# A nanobody against the helical face of an HxlR family regulator

The site on this HxlR family transcriptional regulator from Actinomycetes is mostly helical, and it mixes leucines and a phenylalanine with glutamines, threonine and acidic residues. A binder has to cover the greasy surface while leaving the polar groups with hydrogen-bond partners. Nothing here is measured in the lab: the structures are computed, and so is the effect of each mutation.

Target: MTGTSTKPGTPGDQAAPGSIVGPQRELLDQLLDKWGQLLLTSLCQQPRRFNELKRELDGITQKSLTQALRRLERNGLVERQVLKQRPIAVEYRITPLGRTLDKPFLTLLAWTADHLAEVEQHRDAYDQDSDNL

Starting nanobody: QVQLVESGGGLVQAGGSLRLSCAASGFGLLIYGAHWYRQAPGKEREWVAAIRVPTGRTHYADSVKGRFTISRDNAKNTVYLQMNSLKPEDTAVYYCNVELVNLGGRVYNYWGQGTQVTVSS

In silico complex, binder last:
Amino acid sequence: MTGTSTKPGTPGDQAAPGSIVGPQRELLDQLLDKWGQLLLTSLCQQPRRFNELKRELDGITQKSLTQALRRLERNGLVERQVLKQRPIAVEYRITPLGRTLDKPFLTLLAWTADHLAEVEQHRDAYDQDSDNL
Amino acid sequence: QVQLVESGGGLVQAGGSLRLSCAASGFGLLIYGAHWYRQAPGKEREWVAAIRVPTGRTHYADSVKGRFTISRDNAKNTVYLQMNSLKPEDTAVYYCNVELVNLGGRVYNYWGQGTQVTVSS
């Protein structure tokens, strides 16, 4: 849905009614990414190295993991730390900002658990209506 | 870290009731399914009850059917075992075993530390 109007004389930085603002939309897309959610959950348990994450997240490619970690780091949800050990190792960890996502994620999960049966009933009714096939 | 907080155990006379709770905390992890087990002294751990998502279906061991009710409160991330008409034979340490899920669909399994239930004659 796109915004439909703004009044003449409205200050130039106000969003049109009904629009989704670009930076907030970008963040929402990041938060709904499957790999991002799995990474945040894993890193909340303990800091981890790249290859540990790759092994833990079955099916992720190195490219996808790199991109997901960069997006999380860019948003301040994850930080990368170079460990001064022999050999050189890099570790990723969740930030305090990243930890604040616990409640929103739990709330969304709870909604799905509470309502999946009702949603499935609607799906079945829709699929059984020949006008929708 | 994931933490399970069990509560509600204690001493009760036969015919009485107790409600056990098992509350999970951890980053973005919802209880997806849960089991209660119990272990009496000198006995093997035995399964008591289960609840599963998405159906919310419950299952019970024959020895407790009709007396115990397992339930869940997703908003509190907590599973309950309501135990009515308790008998001395119900005396045991009760353990919750939970399956936790995140939004990415990964499932994690944890055991509680156990809570003592003692039913006196």
């Amino acid at each position: 849905m796109t915004g439909t109007s703004t009044k003449p004389g409205t200050p130039g930085d106000q969003a049109a009614p009904g629009s989704i603002v670009g930076p907030q939309r970008e963040l929402l897309d990041q938060l709904l990414d499957k790999w991002g959610q799995l990474l945040l959950t894993s890193l909340c348990q303990q800091p981890r190295r790249f290859n540990e994450l790759k092994r833990e997240l079955d099916g992720i490619t190195q490219k996808s993991l790199t991109q997901a970690l960069r997006r999380l780091e860019r948003n301040g949800l994850v930080e990368r730390q170079v460990l001064k050990q022999r050999p050189i190792a890099v570790e990723y960890r969740i930030t305090p900002l990243g930890r604040t996502l616990d409640k929103p994620f739990l709330t969304l999960l709870a909604w799905t658990a509470d309502h999946l049966a009702e949603v499935e009933q609607h799906r079945d009714a829709y699929d059984q209506d020949s006008d929708n096939l | 870290q994931v933490q399970l907080v069990e509560s509600g155990g204690g001493l009760v006379q036969a015919g009485g009731s107790l409600r056990l709770s098992c509350a999970a905390s951890g980053f973005g992890l919802l209880i997806y399914g849960a089991h209660w087990y119990r272990q009496a002294p000198g006995k093997e751990r035995e399964w008591v009850a289960a609840i599963r998502v998405p159906t919310g279906r419950t299952h019970y061991a024959d020895s407790v059917k009709g007396r115990f009710t397992i339930s869940r409160d997703n908003a509190k991330n907590t599973v309950y075992l309501q135990m009515n008409s308790l008998k001395p034979e119900d005396t045991a340490v009760y353990y919750c075993n939970v399956e936790l899920v995140n939004l990415g669909g990964r499932v994690y399994n944890y055991w509680g530390q156990g809570t003592q239930v003692t039913v006196s004659s």

Numbering runs sequentially along each chain and follows no antibody scheme.

## CDR1 and the surface around target Asp102

Gly28Ala changes a CDR1 residue whose backbone hydrogen-bonds to target Asp102. This variant's affinity is estimated to be higher than that of the starting design, so it becomes the running best. Ala28 keeps the bond and now rests against target Phe105. The methyl probably buries a little more nonpolar surface, and may also steady the loop.

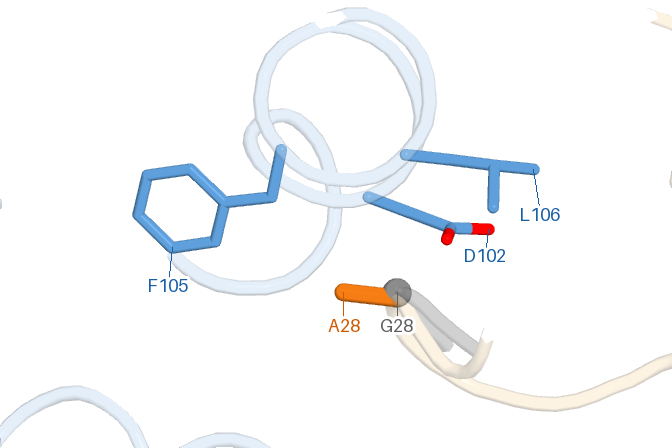
Gly28Ala with target Asp102, Phe105 and Leu106, showing the old side chain in gray, the new one in orange and target residues in blue. Here and below, any dashes link polar atoms that lie close in one sampled model; the text follows the consensus of the predictions, so the two can differ.

Gly26Tyr puts a ring where the binder only grazes target Asp102. According to the prediction, it makes the binder better at holding the target, and it is carried forward. Tyr26 still only grazes Asp102, so the contacts do not explain the gain.

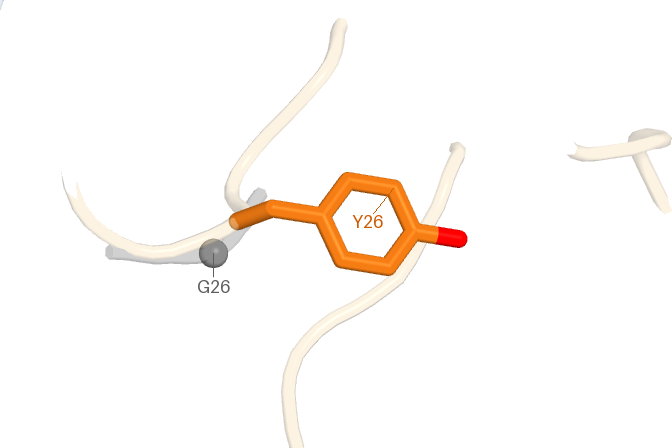
Gly26Tyr, with no target residue close enough to draw.

Tyr26Lys exchanges that tyrosine, at the fringe of target Asp102, for a flexible cation. The mutation is expected to lower affinity sharply, and tyrosine stays. No reliable bound arrangement emerges, so the cause is unclear, but a nearby acid is apparently not enough to recommend lysine.

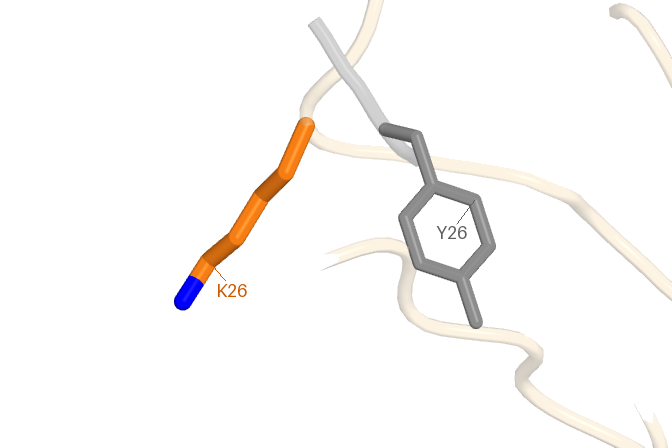
Tyr26Lys laid onto the earlier design's pose, with no target residue close enough to draw.

Phe27Tyr/Asn102Tyr alters both CDR1 and CDR3. Binder Phe27 nestles among target Leu40, Thr41, Cys44, Ile94, Arg99, Leu101, Asp102 and Phe105, while binder Asn102 hydrogen-bonds to target Thr41. Carrying the pair, the binder is predicted to be severely impaired relative to the running best, and neither mutation is kept. The variant cannot be placed with confidence. A hydroxyl in a largely nonpolar pocket could be costly, as could a bulky ring at 102.

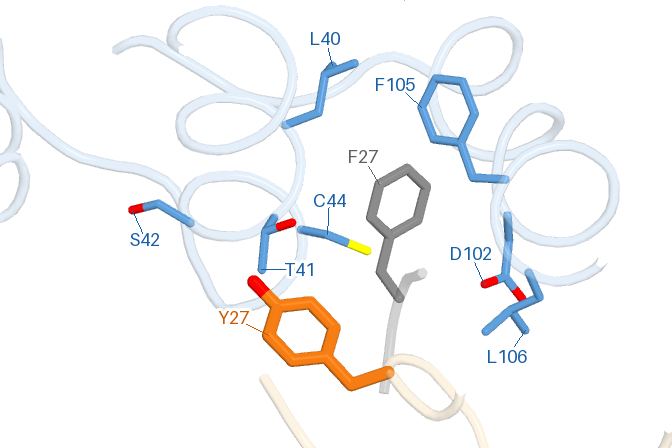
Phe27Tyr laid onto the earlier design's pose, with target Leu40, Thr41, Ser42, Cys44, Asp102, Phe105 and Leu106.

Ala28Glu/Gly104Ser replaces the alanine that meets target Asp102 and Phe105, along with a CDR3 glycine that now brushes target Lys34, Gln37 and Leu38. Affinity is estimated to be far below that of the running best, which stands. There is no trustworthy pose to inspect. A carboxylate beside target Asp102 is a plausible liability, though the serine may also distort CDR3.

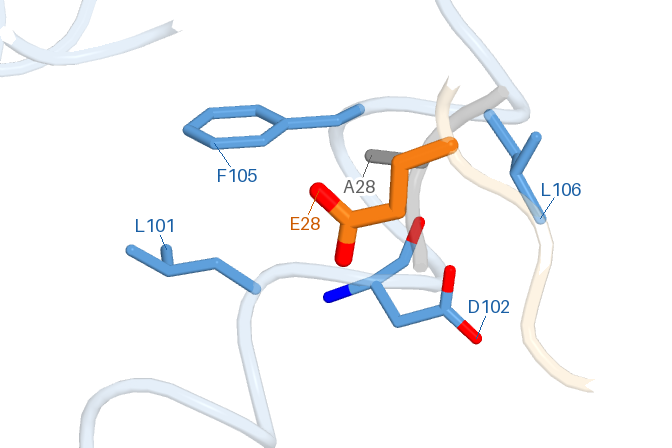
Ala28Glu laid onto the earlier design's pose, with target Leu101, Asp102, Phe105 and Leu106.

## The loops facing target Leu109 and Thr41

Val101Leu/Val107Thr changes two CDR3 valines: the first just reaches target Leu109, and the second has no persistent partner on the target. The prediction has the pair holding the target better, and both mutations join the running best. Binder Leu101 now lies against Leu109, while Thr107 remains unengaged. Binder Asn102 also settles onto target Gln37 and Leu38, although framework Asn74 loses its packing against target Asp114. Leucine's longer reach is an attractive explanation, but its effect is not separated from the threonine's.

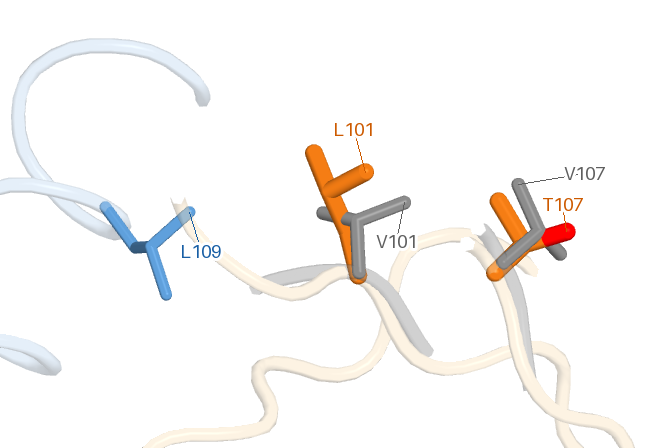
Val101Leu/Val107Thr with target Leu109.

Leu29Asn makes a polar residue of the CDR1 leucine that leans on target Thr41. It is expected to lower affinity greatly, and leucine is retained. Asn29 only skims target Thr41 and Leu106. Binder Tyr26 and Tyr32 pick up target Gln45 and Ala113 respectively, but binder Asn102 loses its packing on Gln37 and Leu38 and its hydrogen bond to the Gln37 backbone. The leucine may therefore help seat both loops.

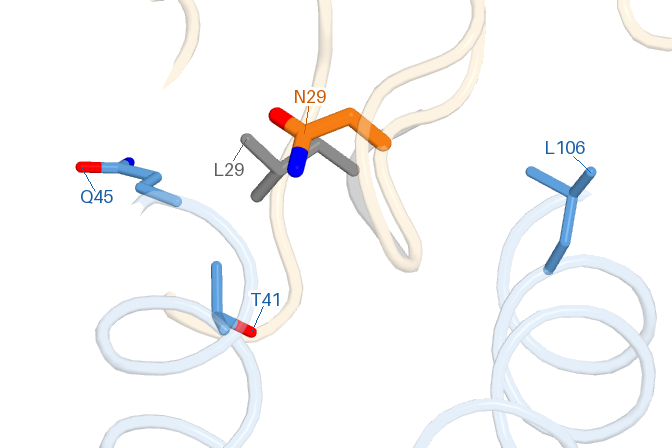
Leu29Asn with target Thr41, Gln45 and Leu106.

Asn102Ser/Tyr108Leu trims two CDR3 side chains. In the running best, Asn102 hydrogen-bonds to target Thr41 and the Gln37 backbone and sits against Gln37 and Leu38, whereas Tyr108 lightly contacts target Leu38 and Thr41. With these mutations, the binder is impaired in modelled binding, and both are dropped. Ser102 makes only glancing contacts and binder Leu108 just reaches target Gln45. The lost asparagine bonds may outweigh a new one from the binder's Gly104 backbone to Gln37, but either mutation could contribute.

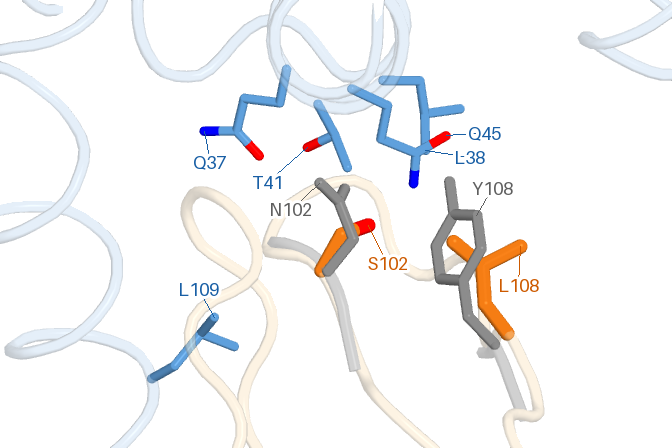
Asn102Ser/Tyr108Leu with target Gln37, Leu38, Thr41, Gln45 and Leu109.

Leu101Phe enlarges the binder residue resting on target Leu109. Estimated affinity is much lower than that of the running best, so leucine stays. No dependable pose results. Perhaps a rigid ring does not fit where a branched aliphatic chain does.

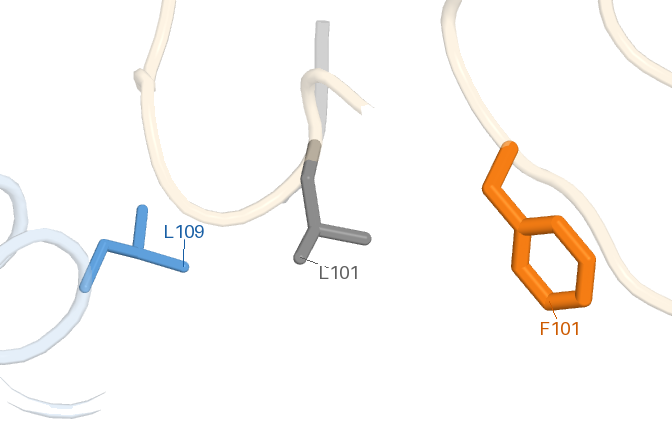
Leu101Phe laid onto the earlier design's pose, with target Leu109.

Asn102Gln adds a methylene to the binder amide that bridges target Gln37 and Thr41. According to the prediction, the binder becomes worse at holding the target, and asparagine is kept. Gln102 preserves the hydrogen bonds and packing, and even adds packing against Thr41, so the contacts do not account for the loss. The longer chain may pay more in strain or lost freedom to reach the same partners.

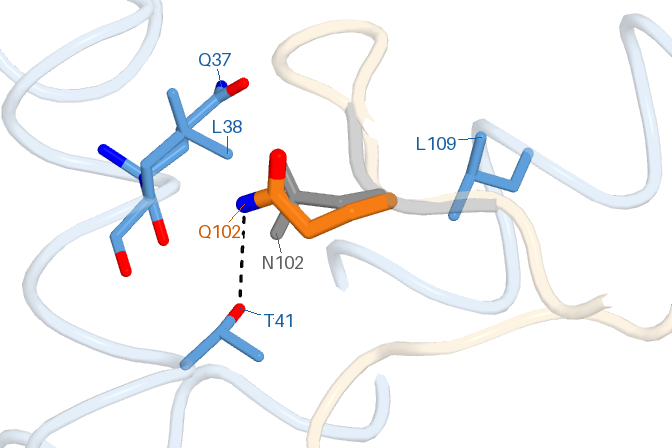
Asn102Gln with target Gln37, Leu38, Thr41 and Leu109.

## The CDR1 edge and the helix bearing target Gln37

Tyr26Lys returns, now alongside binder Leu101 and Thr107, again removing the ring that grazes target Asp102. It is expected to lower affinity steeply and is not kept. This time there is a pose, with Lys26 against target Gln45. That added contact does not explain the loss; tyrosine may instead matter through the shape of CDR1.

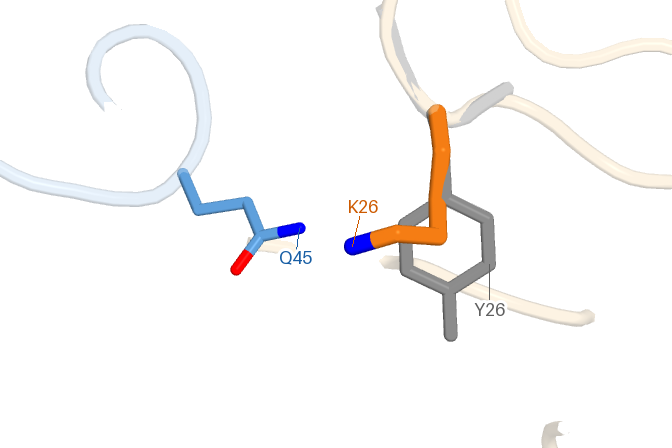
Tyr26Lys with target Gln45.

Tyr26Gly/Asn102Thr removes the same peripheral ring together with the binder amide bonded to target Gln37 and Thr41. Carrying both, the binder is predicted to be greatly impaired, and the running best stands. Gly26 remains at the fringe of target Asp102, and Thr102 merely brushes target Thr41 and Leu109. Binder Leu29 and Arg106 also lose their packing on target Thr41 and Leu38 respectively. Undoing the earlier gain at 26 probably compounds the loss of hydrogen bonds.

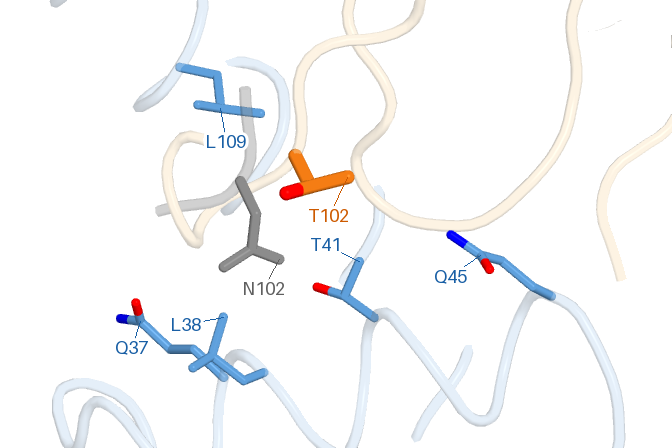
Asn102Thr with target Gln37, Leu38, Thr41, Gln45 and Leu109.

Leu101Val/Asn102Asp shortens the binder residue on target Leu109 and turns the bridge to target Gln37 and Thr41 into an acid. The variant's affinity is estimated to be lower than that of the running best, and it is set aside. Both new residues make only faint contacts, binder Leu29 slips from Thr41, and binder Tyr110 loses a hydrogen bond to target Gln45. Charged aspartate cannot donate to a backbone carbonyl, and valine has less reach, so both may play a part.

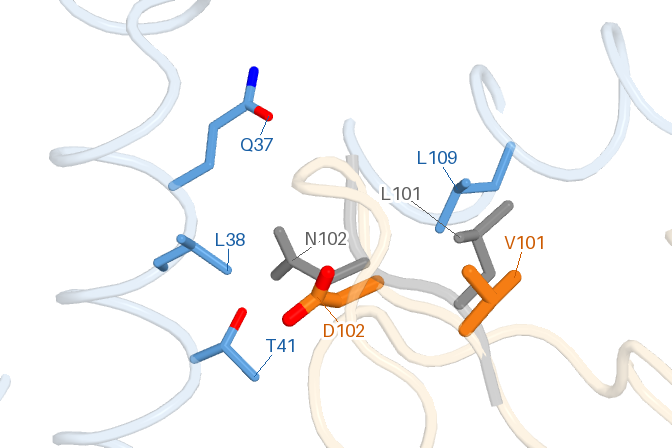
Leu101Val/Asn102Asp with target Gln37, Leu38, Thr41 and Leu109.

Asn102Arg puts a long cation in place of the binder amide that fits against target Gln37, Leu38 and Thr41. In the prediction it makes the binder far worse at holding the target, so asparagine remains. No convincing placement is found. Arginine can donate hydrogen bonds, but is probably too large or too costly to bury here.

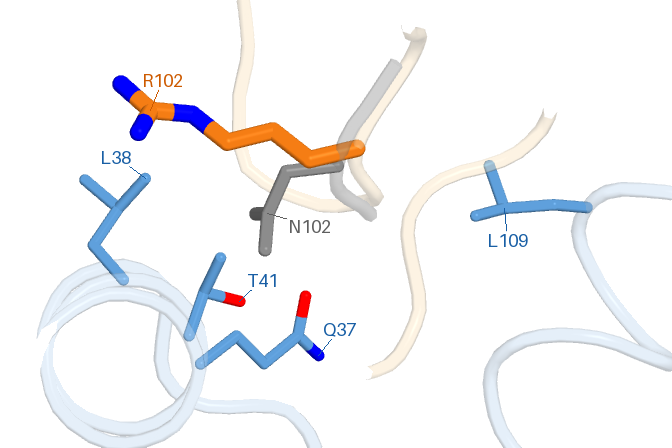
Asn102Arg with target Gln37, Leu38, Thr41 and Leu109.

## CDR3 beside target Glu56

Arg106Leu replaces a binder arginine that lies along target Leu38 and hydrogen-bonds to the backbone of target Glu56. The mutation is expected to lower affinity, and arginine is retained. The leucine still covers Leu38, but its side chain cannot form the hydrogen bond, which is the likely cost.

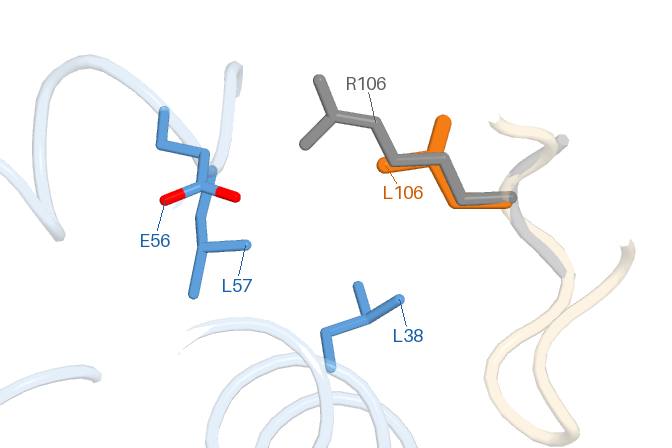
Arg106Leu with target Leu38, Glu56 and Leu57.

## The whole interface

The best design overall carries Gly26Tyr/Gly28Ala/Val101Leu/Val107Thr. Its predicted binding is far better than that of the start, with moderate confidence in the modelled interface.

Final nanobody: QVQLVESGGGLVQAGGSLRLSCAASYFALLIYGAHWYRQAPGKEREWVAAIRVPTGRTHYADSVKGRFTISRDNAKNTVYLQMNSLKPEDTAVYYCNVELLNLGGRTYNYWGQGTQVTVSS

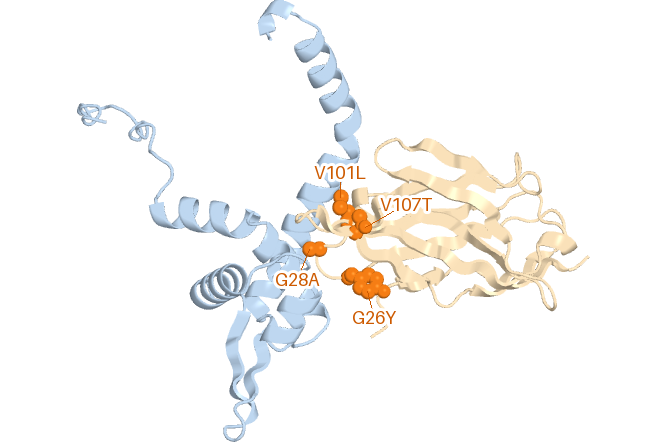
The final complex, with the target in pale blue, the binder in pale orange and side chains that differ from the start as orange spheres.

The predictions favor a nonpolar core on the binder: Phe27 in its pocket, a small Ala28 against target Phe105, Leu29 on target Thr41 and Leu101 on target Leu109. Binder Leu30 and Leu103 extend that core and Asn74 bonds to target Asp114, though these are never varied. Beside the core, the predictions favor well-placed hydrogen-bond donors, namely a compact Asn102 for target Gln37 and Thr41, and Arg106 for the target's Glu56 backbone. They also prefer tyrosine at binder position 26, for reasons the contacts leave open.

In the binder, they argue against lysine at 26, asparagine at 29, phenylalanine at 101, longer side chains at 102 and leucine at 106. Tyrosine at 27, glutamate at 28, serine at 104, leucine at 108 and the other replacements tried at 102 also look best avoided, though that evidence comes only from paired mutations.